# A two-helix minibinder against a G(s) alpha-like protein

The target was a bilaterian guanine nucleotide-binding protein G(s) subunit alpha-like, or possibly one domain of it. The site comprised the last helix and tail of the chain shown, a stretch near its beginning, and an internal loop.

Target sequence: MRILHVSGFTEEEKKEKIESIKKNIRDAILTISDAMSTLVPPVPLENPENQWRVDYMQDVASSLNFDYPSEFYQHTEALWKDKGVQAAYERSNEYQLIDCAKYFLDRVSIIKQPDYTPTEQVIIQMCFN

Starting binder: NHGSSSSRAARRRRLRAAKKRRQLKFFRELLAKYQASISIASPERRRELLSLIALVKEMIRKVEARP

Computed backbone of the complex, before any changes:
């Protein structure tokens, strides 16, 4: 008789999912920030001084070997608070955005921490994308 | 460009259908794993499993409702 292993995700599986979660955050904020200039009518930033953060997303965070430095999370958190970015998010029926964009963007403050380990609930939400 | 407007639309539909099938397979397998674990779980893990089962069932319903 074989005892079934207790269900859940191994620590290796959770570690693998962290990279997918980071990618979901990057893809979400990149997509929303790009939509601001490509939507008709376009959506302006609430704070024009956030333009350099949008430029960061377009020029730096889009790179193939992006390694998610702490400044990425700082820019993401600041942009997500901008009411123009939120307005572009609310128009997501006019472009292609991952289903759980808001879920992950609301949780950047937790996810950015170096000791972050996702719960099974977070992993289930990630897989719904 | 890989083809006409009609051909690209057909490819997008096939990709969406494949994604839906992959997601349903994943969630249905996870649901079965959680359900099988109930009987051998500690009291604390059992409570967590019941919550996770409810969440996975909701995800299945949402994926099934996708076009």
């Amino acid at each position: 008789m074989r005892i079934l292993h207790v269900s859940g995700f191994t620590e290796e599986e959770k570690k693998e999912k962290i990279e997918s979660i980071k990618k979901n955050i990057r893809d979400a904020i990149l997509t929303i920030s790009d939509a601001m200039s490509t939507l008709v009518p376009p959506v302006p930033l609430e704070n024009p001084e956030n333009q350099w953060r949008v430029d960061y997303m377009q020029d730096v965070a889009s790179s193939l070997n992006f390694d998610y430095p702490s400044e990425f999370y700082q820019h993401t958190e600041a942009l997500w608070k901008d009411k123009g970015v939120q307005a572009a998010y609310e128009r997501s029926n006019e472009y292609q955005l991952i289903d759980c964009a808001k879920y992950f963007l609301d949780r950047v403050s937790i996810i950015k921490q170096p000791d972050y380990t996702p719960t099974e609930q977070v992993i289930i939400q990630m897989c719904f994308n | 460009n890989h083809g006409s407007s009609s051909s690209r639309a057909a490819r997008r539909r096939r990709l969406r259908a494949a994604k839906k099938r992959r997601q349903l397979k994943f969630f249905r397998e996870l649901l079965a794993k959680y359900q099988a674990s109930i009987s051998i779980a500690s009291p604390e893990r059992r409570r967590e499993l019941l919550s996770l089962i409810a969440l996975v069932k909701e995800m299945i319903r949402k994926v099934e409702a996708r076009p």

All structures and all changes in binding came from computation, not experiment. Each trial introduced mutations into the best design so far and was judged against it.

## The target's tail and neighbouring helix

Trial 1 changed K to Y at position 62 and R to Q at position 66. Both original residues lay against target F128, and R66, in the binder's terminal loop, also hydrogen-bonded to that residue's backbone and formed a salt bridge with target D99. The variant ranked far worse. Y62 still met target F128, but Q66 found no lasting partner, and binder F27 and V63 left that ring. Removing positive charge near an aspartate probably contributed, though neither mutation was tested alone.

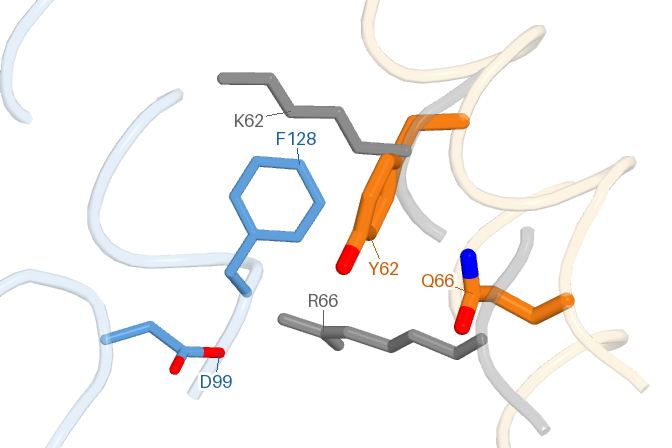
R to Q at position 66 and K to Y at position 62 beside target D99 and F128, with old side chains gray, new ones orange and target residues blue. The close-ups each come from a single predicted structure, whose polar contacts are dashed; only those that persist from model to model count as bonds in the text.

Trial 2 replaced a leucine on each binder helix: L to E at position 30, which had touched target F9 and I124, and L to A at position 55, which had touched target Q121 and I124. This pair was predicted to destabilize the complex greatly. The binder shifted, E30 made no steady contact, and A55 only grazed its former partners. A carboxylate presumably suited the nonpolar patch poorly, while alanine offered little reach.

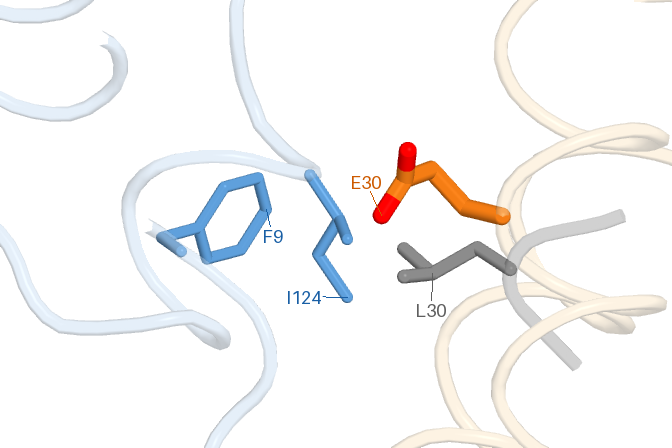
L to E at position 30, with target F9 and I124.

In trial 3, K to L at position 19 accompanied K to I at position 62. The first lysine had brushed target N129, and the second had rested on target F128. The design scored below the starting binder. Both replacements kept those contacts, but binder Q23 and R66 lost hydrogen bonds to the backbones of target C127 and F128, respectively. The target's chain end may have favored positively charged neighbours.

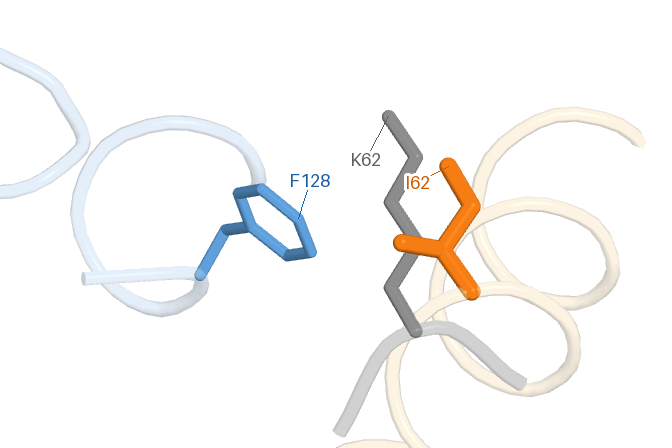
K to I at position 62, next to target F128.

Trial 4 altered the binder's first helix, with F to L at position 27 and I to V at position 40. F27 had packed against target C127 and F128, and I40 against target L4. The result ranked much worse. V40 retained its partner, whereas L27 lost steady contact and binder Q23 lost its bond to the backbone of target N129. In this setting, the aromatic ring seemed to help hold the tail.

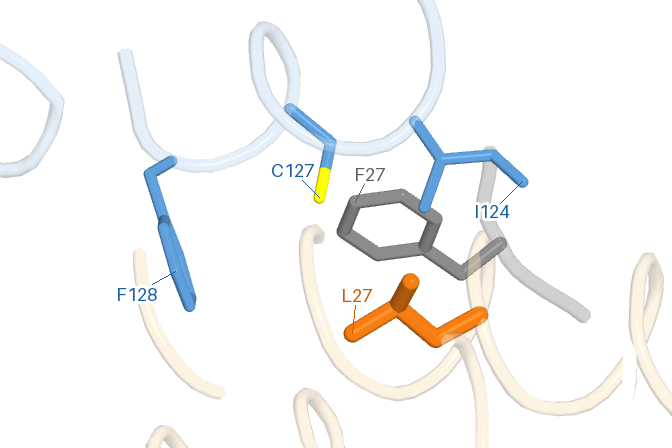
F to L at position 27, with target I124, C127 and F128.

Trial 5 combined F to L at position 27 with R to S at position 66, replacing the ring beside target C127 and F128 and the arginine spanning target D99 and F128. It scored far below the starting binder. L27 reached only target C127, S66 held nothing steadily, and binder K62 came off target F128. The tail had apparently lost support from both sides.

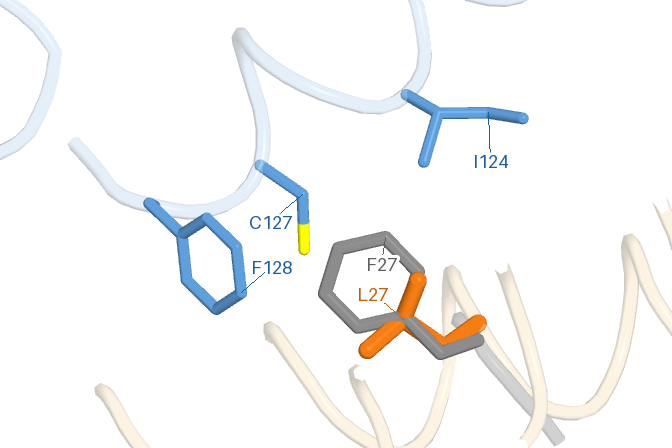
Target I124, C127 and F128 around F to L at position 27.

Trial 6 introduced F to W at position 27 and L to W at position 52. The phenylalanine had contacted target C127 and F128, and the second-helix leucine target E120 and Q121. The mutations were predicted to destabilize the complex severely. No reliable bound arrangement emerged, so crowding by one or both bulky indoles remained a conjecture.

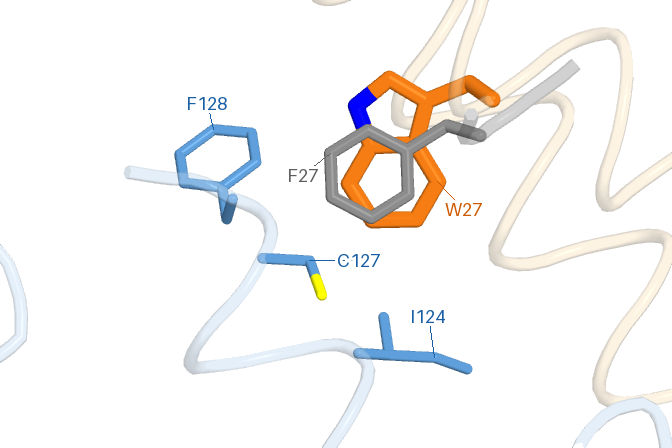
F to W at position 27, shown with target I124, C127 and F128.

## Along the binder's helical faces

Trial 7 paired L to V at position 55, a contact for target Q121 and I124, with R to S at position 66, the partner of target D99 and F128. The variant ranked worse. V55 kept only target Q121, and S66 again disengaged. Shorter reach was a plausible cause at either position.

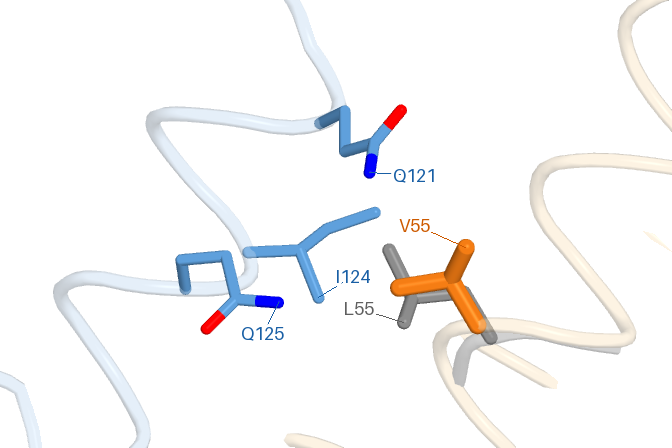
L to V at position 55, facing target Q121, I124 and Q125.

Trial 8 changed L to T at position 49, which had no regular target contact, and M to V at position 59, which leaned on target F128. The ranking was essentially unchanged, and the mutations were not kept. V59 still touched that ring and T49 stayed clear of the target, suggesting that methionine offered nothing special here.

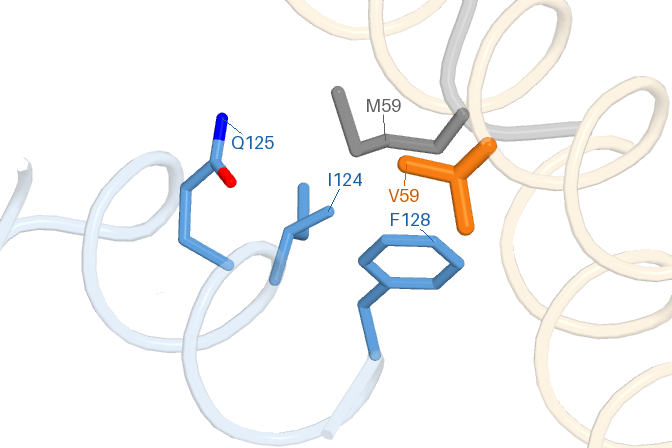
M to V at position 59, near target I124, Q125 and F128.

Trial 9 made L to R at position 52 and V to D at position 56. A helical turn apart, the leucine had covered target E120 and Q121, and the valine target I124. This design scored far below the best design so far. It could not be placed on the target with confidence. Burying charge, particularly aspartate against isoleucine, would be expected to cost favorable interactions with water, but no contacts were available to confirm this.

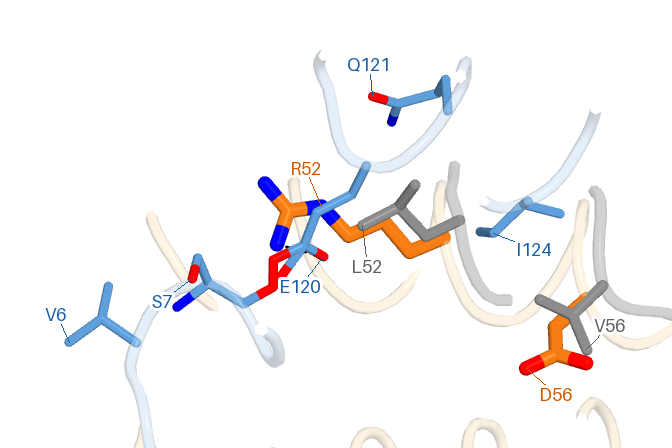
L to R at position 52 and V to D at position 56, with target V6, S7, E120, Q121 and I124.

In trial 10, F to A at position 27 came with R to K at position 45. F27 had met target C127 and F128, while R45, on the second helix, had bonded to the backbone of target S7 and paired with target E120. The combination ranked worse. K45 turned to target V6, giving up the salt bridge, perhaps because lysine could not span two partners as arginine had. A27 still touched target F128, and binder Q23 and F26 now packed there too, hinting that neighbours could partly replace the missing ring.

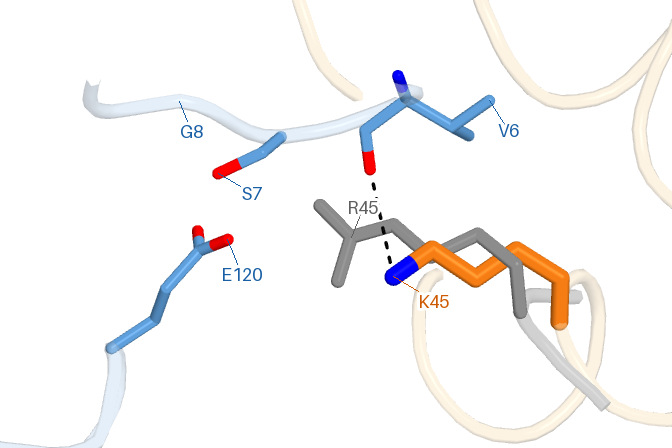
R to K at position 45, among target V6, S7, G8 and E120.

## Where the target's last helix ends

Trial 11 tested K to N at position 33 and M to D at position 59. The lysine had hydrogen-bonded to the backbone of target G8, and the methionine had lain on target F128. The pair was predicted to destabilize the complex substantially. The model gave no dependable placement. One possible reason was that aspartate faced the end of a target helix, where exposed carbonyl oxygens disfavor negative charge, although the lysine's removal could also have mattered.

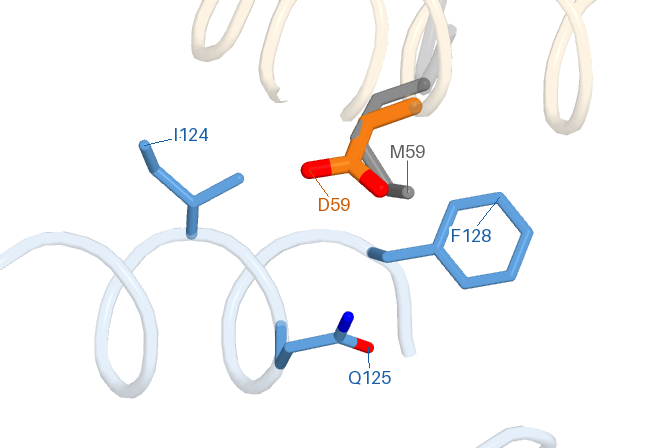
M to D at position 59, overlaid on the earlier design's pose, with target I124, Q125 and F128.

Trial 12 tested A to R at position 9, which lacked a steady partner, and M to R at position 59, the contact for target F128. The variant ranked better and became the best design so far. R9 remained unengaged, but R59 lay along target I124 and hydrogen-bonded to the backbones of target I124 and M126. Binder Q23 gave up its bonds to the tail, which binder K19 and R22 now engaged. Arginine's long hydrogen-bond-donating side chain probably suited the carbonyls at the helix end.

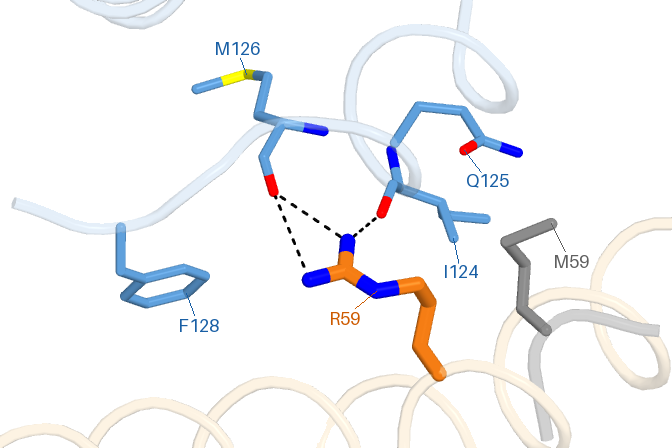
M to R at position 59, with target I124, Q125, M126 and F128.

From that design, trial 13 made P to G at position 43 and R to M at position 59. The proline had skimmed target I3, and the arginine had bonded to target I124 and M126. The result scored below its parent. The binder moved, M59 returned to target F128, and binder K19 and R22 released the tail. This supported a role for R59, although G43, now without a contact, may also have loosened the second helix.

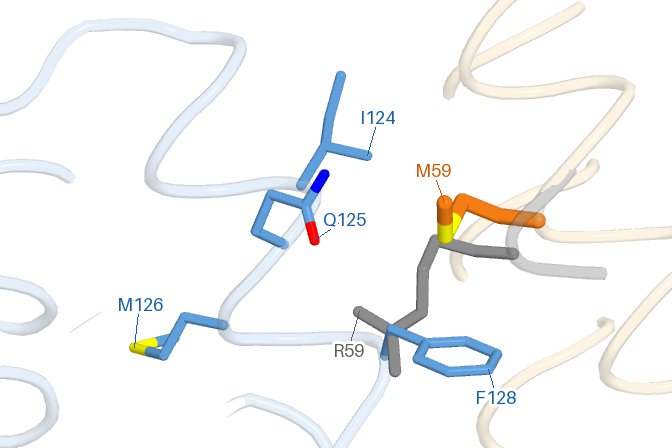
R to M at position 59, beside target I124, Q125, M126 and F128.

Trial 14 combined S to L at position 37, in marginal contact with target V6, and R to Q at position 59, the donor to target I124 and M126. It ranked about level with the best design so far, which was retained. L37 settled against target V6, while Q59 only brushed target I124 and Q125. The added packing may have offset the lost bonds, or glutamine may simply have been adequate here.

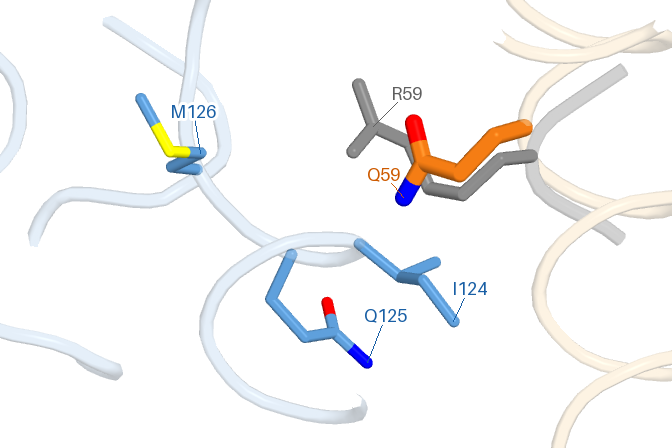
R to Q at position 59, with target I124, Q125 and M126.

## The binder's first helix

Trial 15 changed Y to I at position 34 and I to F at position 40. Y34 had both packed against and hydrogen-bonded to target E120, and I40 had rested on target V6. The design ranked far worse. Without a trustworthy bound model, the cause stayed uncertain: isoleucine lacked the tyrosine's hydroxyl, and phenylalanine might have been too large.

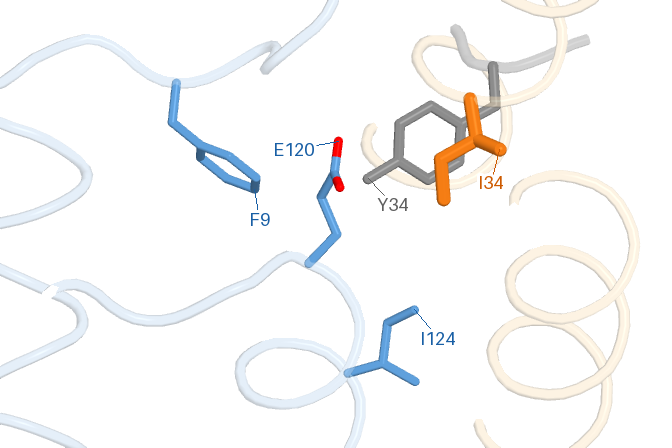
Y to I at position 34, with target F9, E120 and I124.

Trial 16 made Q to R at position 23 and F to L at position 27. Both old residues had touched target F128, and F27 also target I124. These mutations were predicted to stabilize the complex and were carried forward. R23 formed a salt bridge with target D99, bonded to the backbone of target M126, and lay against target C127 and F128. L27 scarcely reached target I124, while binder F26 gained target I123. Leucine at 27 had appeared in two much poorer designs, so R23, perhaps aided by R59, had probably taken over the ring's hold on the tail.

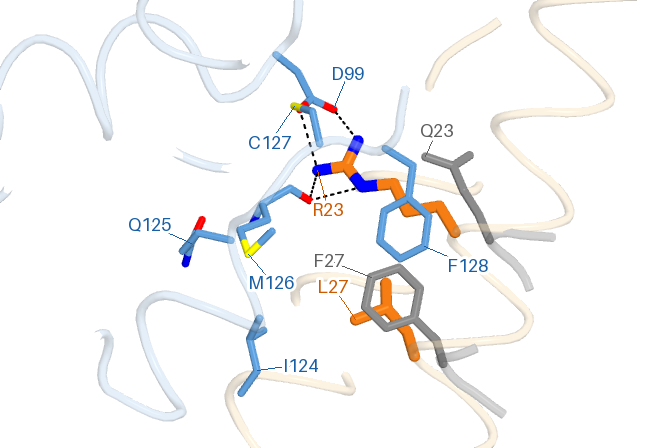
Q to R at position 23 and F to L at position 27, with target D99 and I124 through F128.

Trial 17 introduced H to N at position 2, in the binder's opening loop, and A to R at position 10, in its first helix. Neither old residue had engaged the target steadily. The variant scored about the same and was set aside. The replacements found no partners either, which likely explained the indifference.

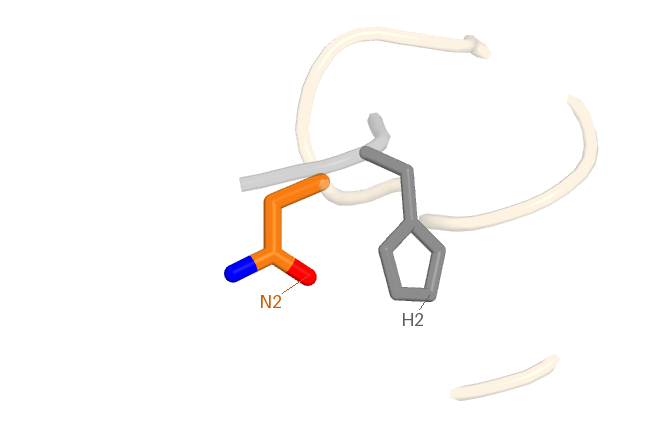
H to N at position 2, with no target residue near enough to draw.

Trial 18 paired L to I at position 30, which lay against target F9, with Y to L at position 34, which hydrogen-bonded to target E120. It scored far below the best design so far. I30 kept its partner, but L34 could not make the hydrogen bond. Binder F26 also lost target F9 and I123, and binder R59 lost target I124. The missing tyrosine, the altered branching at 30, or both had apparently disturbed the surrounding packing.

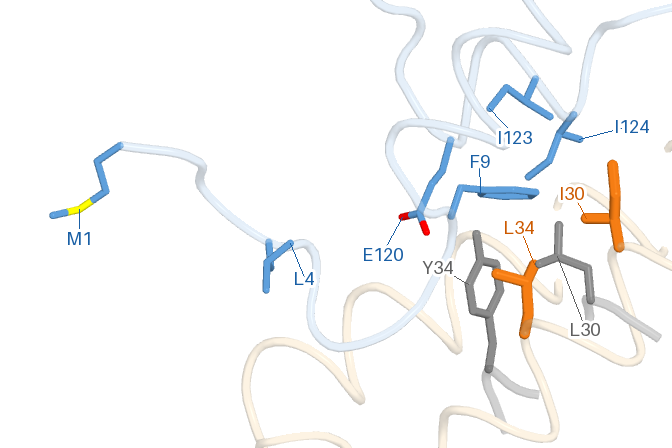
Y to L at position 34 and L to I at position 30, with target residues including F9, E120, I123 and I124.

## The whole interface

The best design overall came from trial 16 and ranked better than the start, with a confidently predicted interface. It carried A to R at position 9, Q to R at position 23, F to L at position 27 and M to R at position 59.

Final binder: NHGSSSSRRARRRRLRAAKKRRRLKFLRELLAKYQASISIASPERRRELLSLIALVKERIRKVEARP

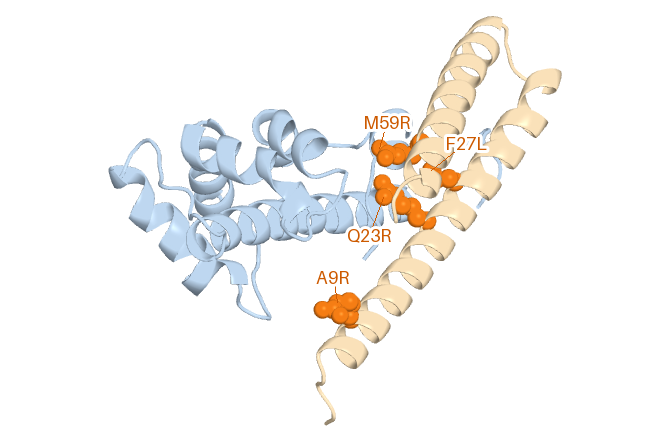
The final complex, with the target pale blue, the binder pale orange and side chains that differ from the start as orange spheres.

The predictions favored long, positively charged hydrogen-bond donors around the target's tail and acidic loop. In the final model, binder R23 and R59 both paired with target D99, binder R66 bonded to the backbone of target L97, and binder K19 and R22 met target N129. Position 27 appeared to prefer phenylalanine until R23 and R59 were present.

Alongside this polar region, they favored nonpolar packing: binder F26 and L30 on target F9, and binder L52, L55 and V56 along the target's last helix. Tyrosine at 34 and arginine at 45 were the preferred partners for target E120. Because mutations came in pairs, individual assignments remained inferences, but the predictions argued against acids at binder positions 30, 56 and 59, tryptophans at 27 and 52, arginine at 52, shorter side chains at 55 and 66, and aliphatic replacements for Y34.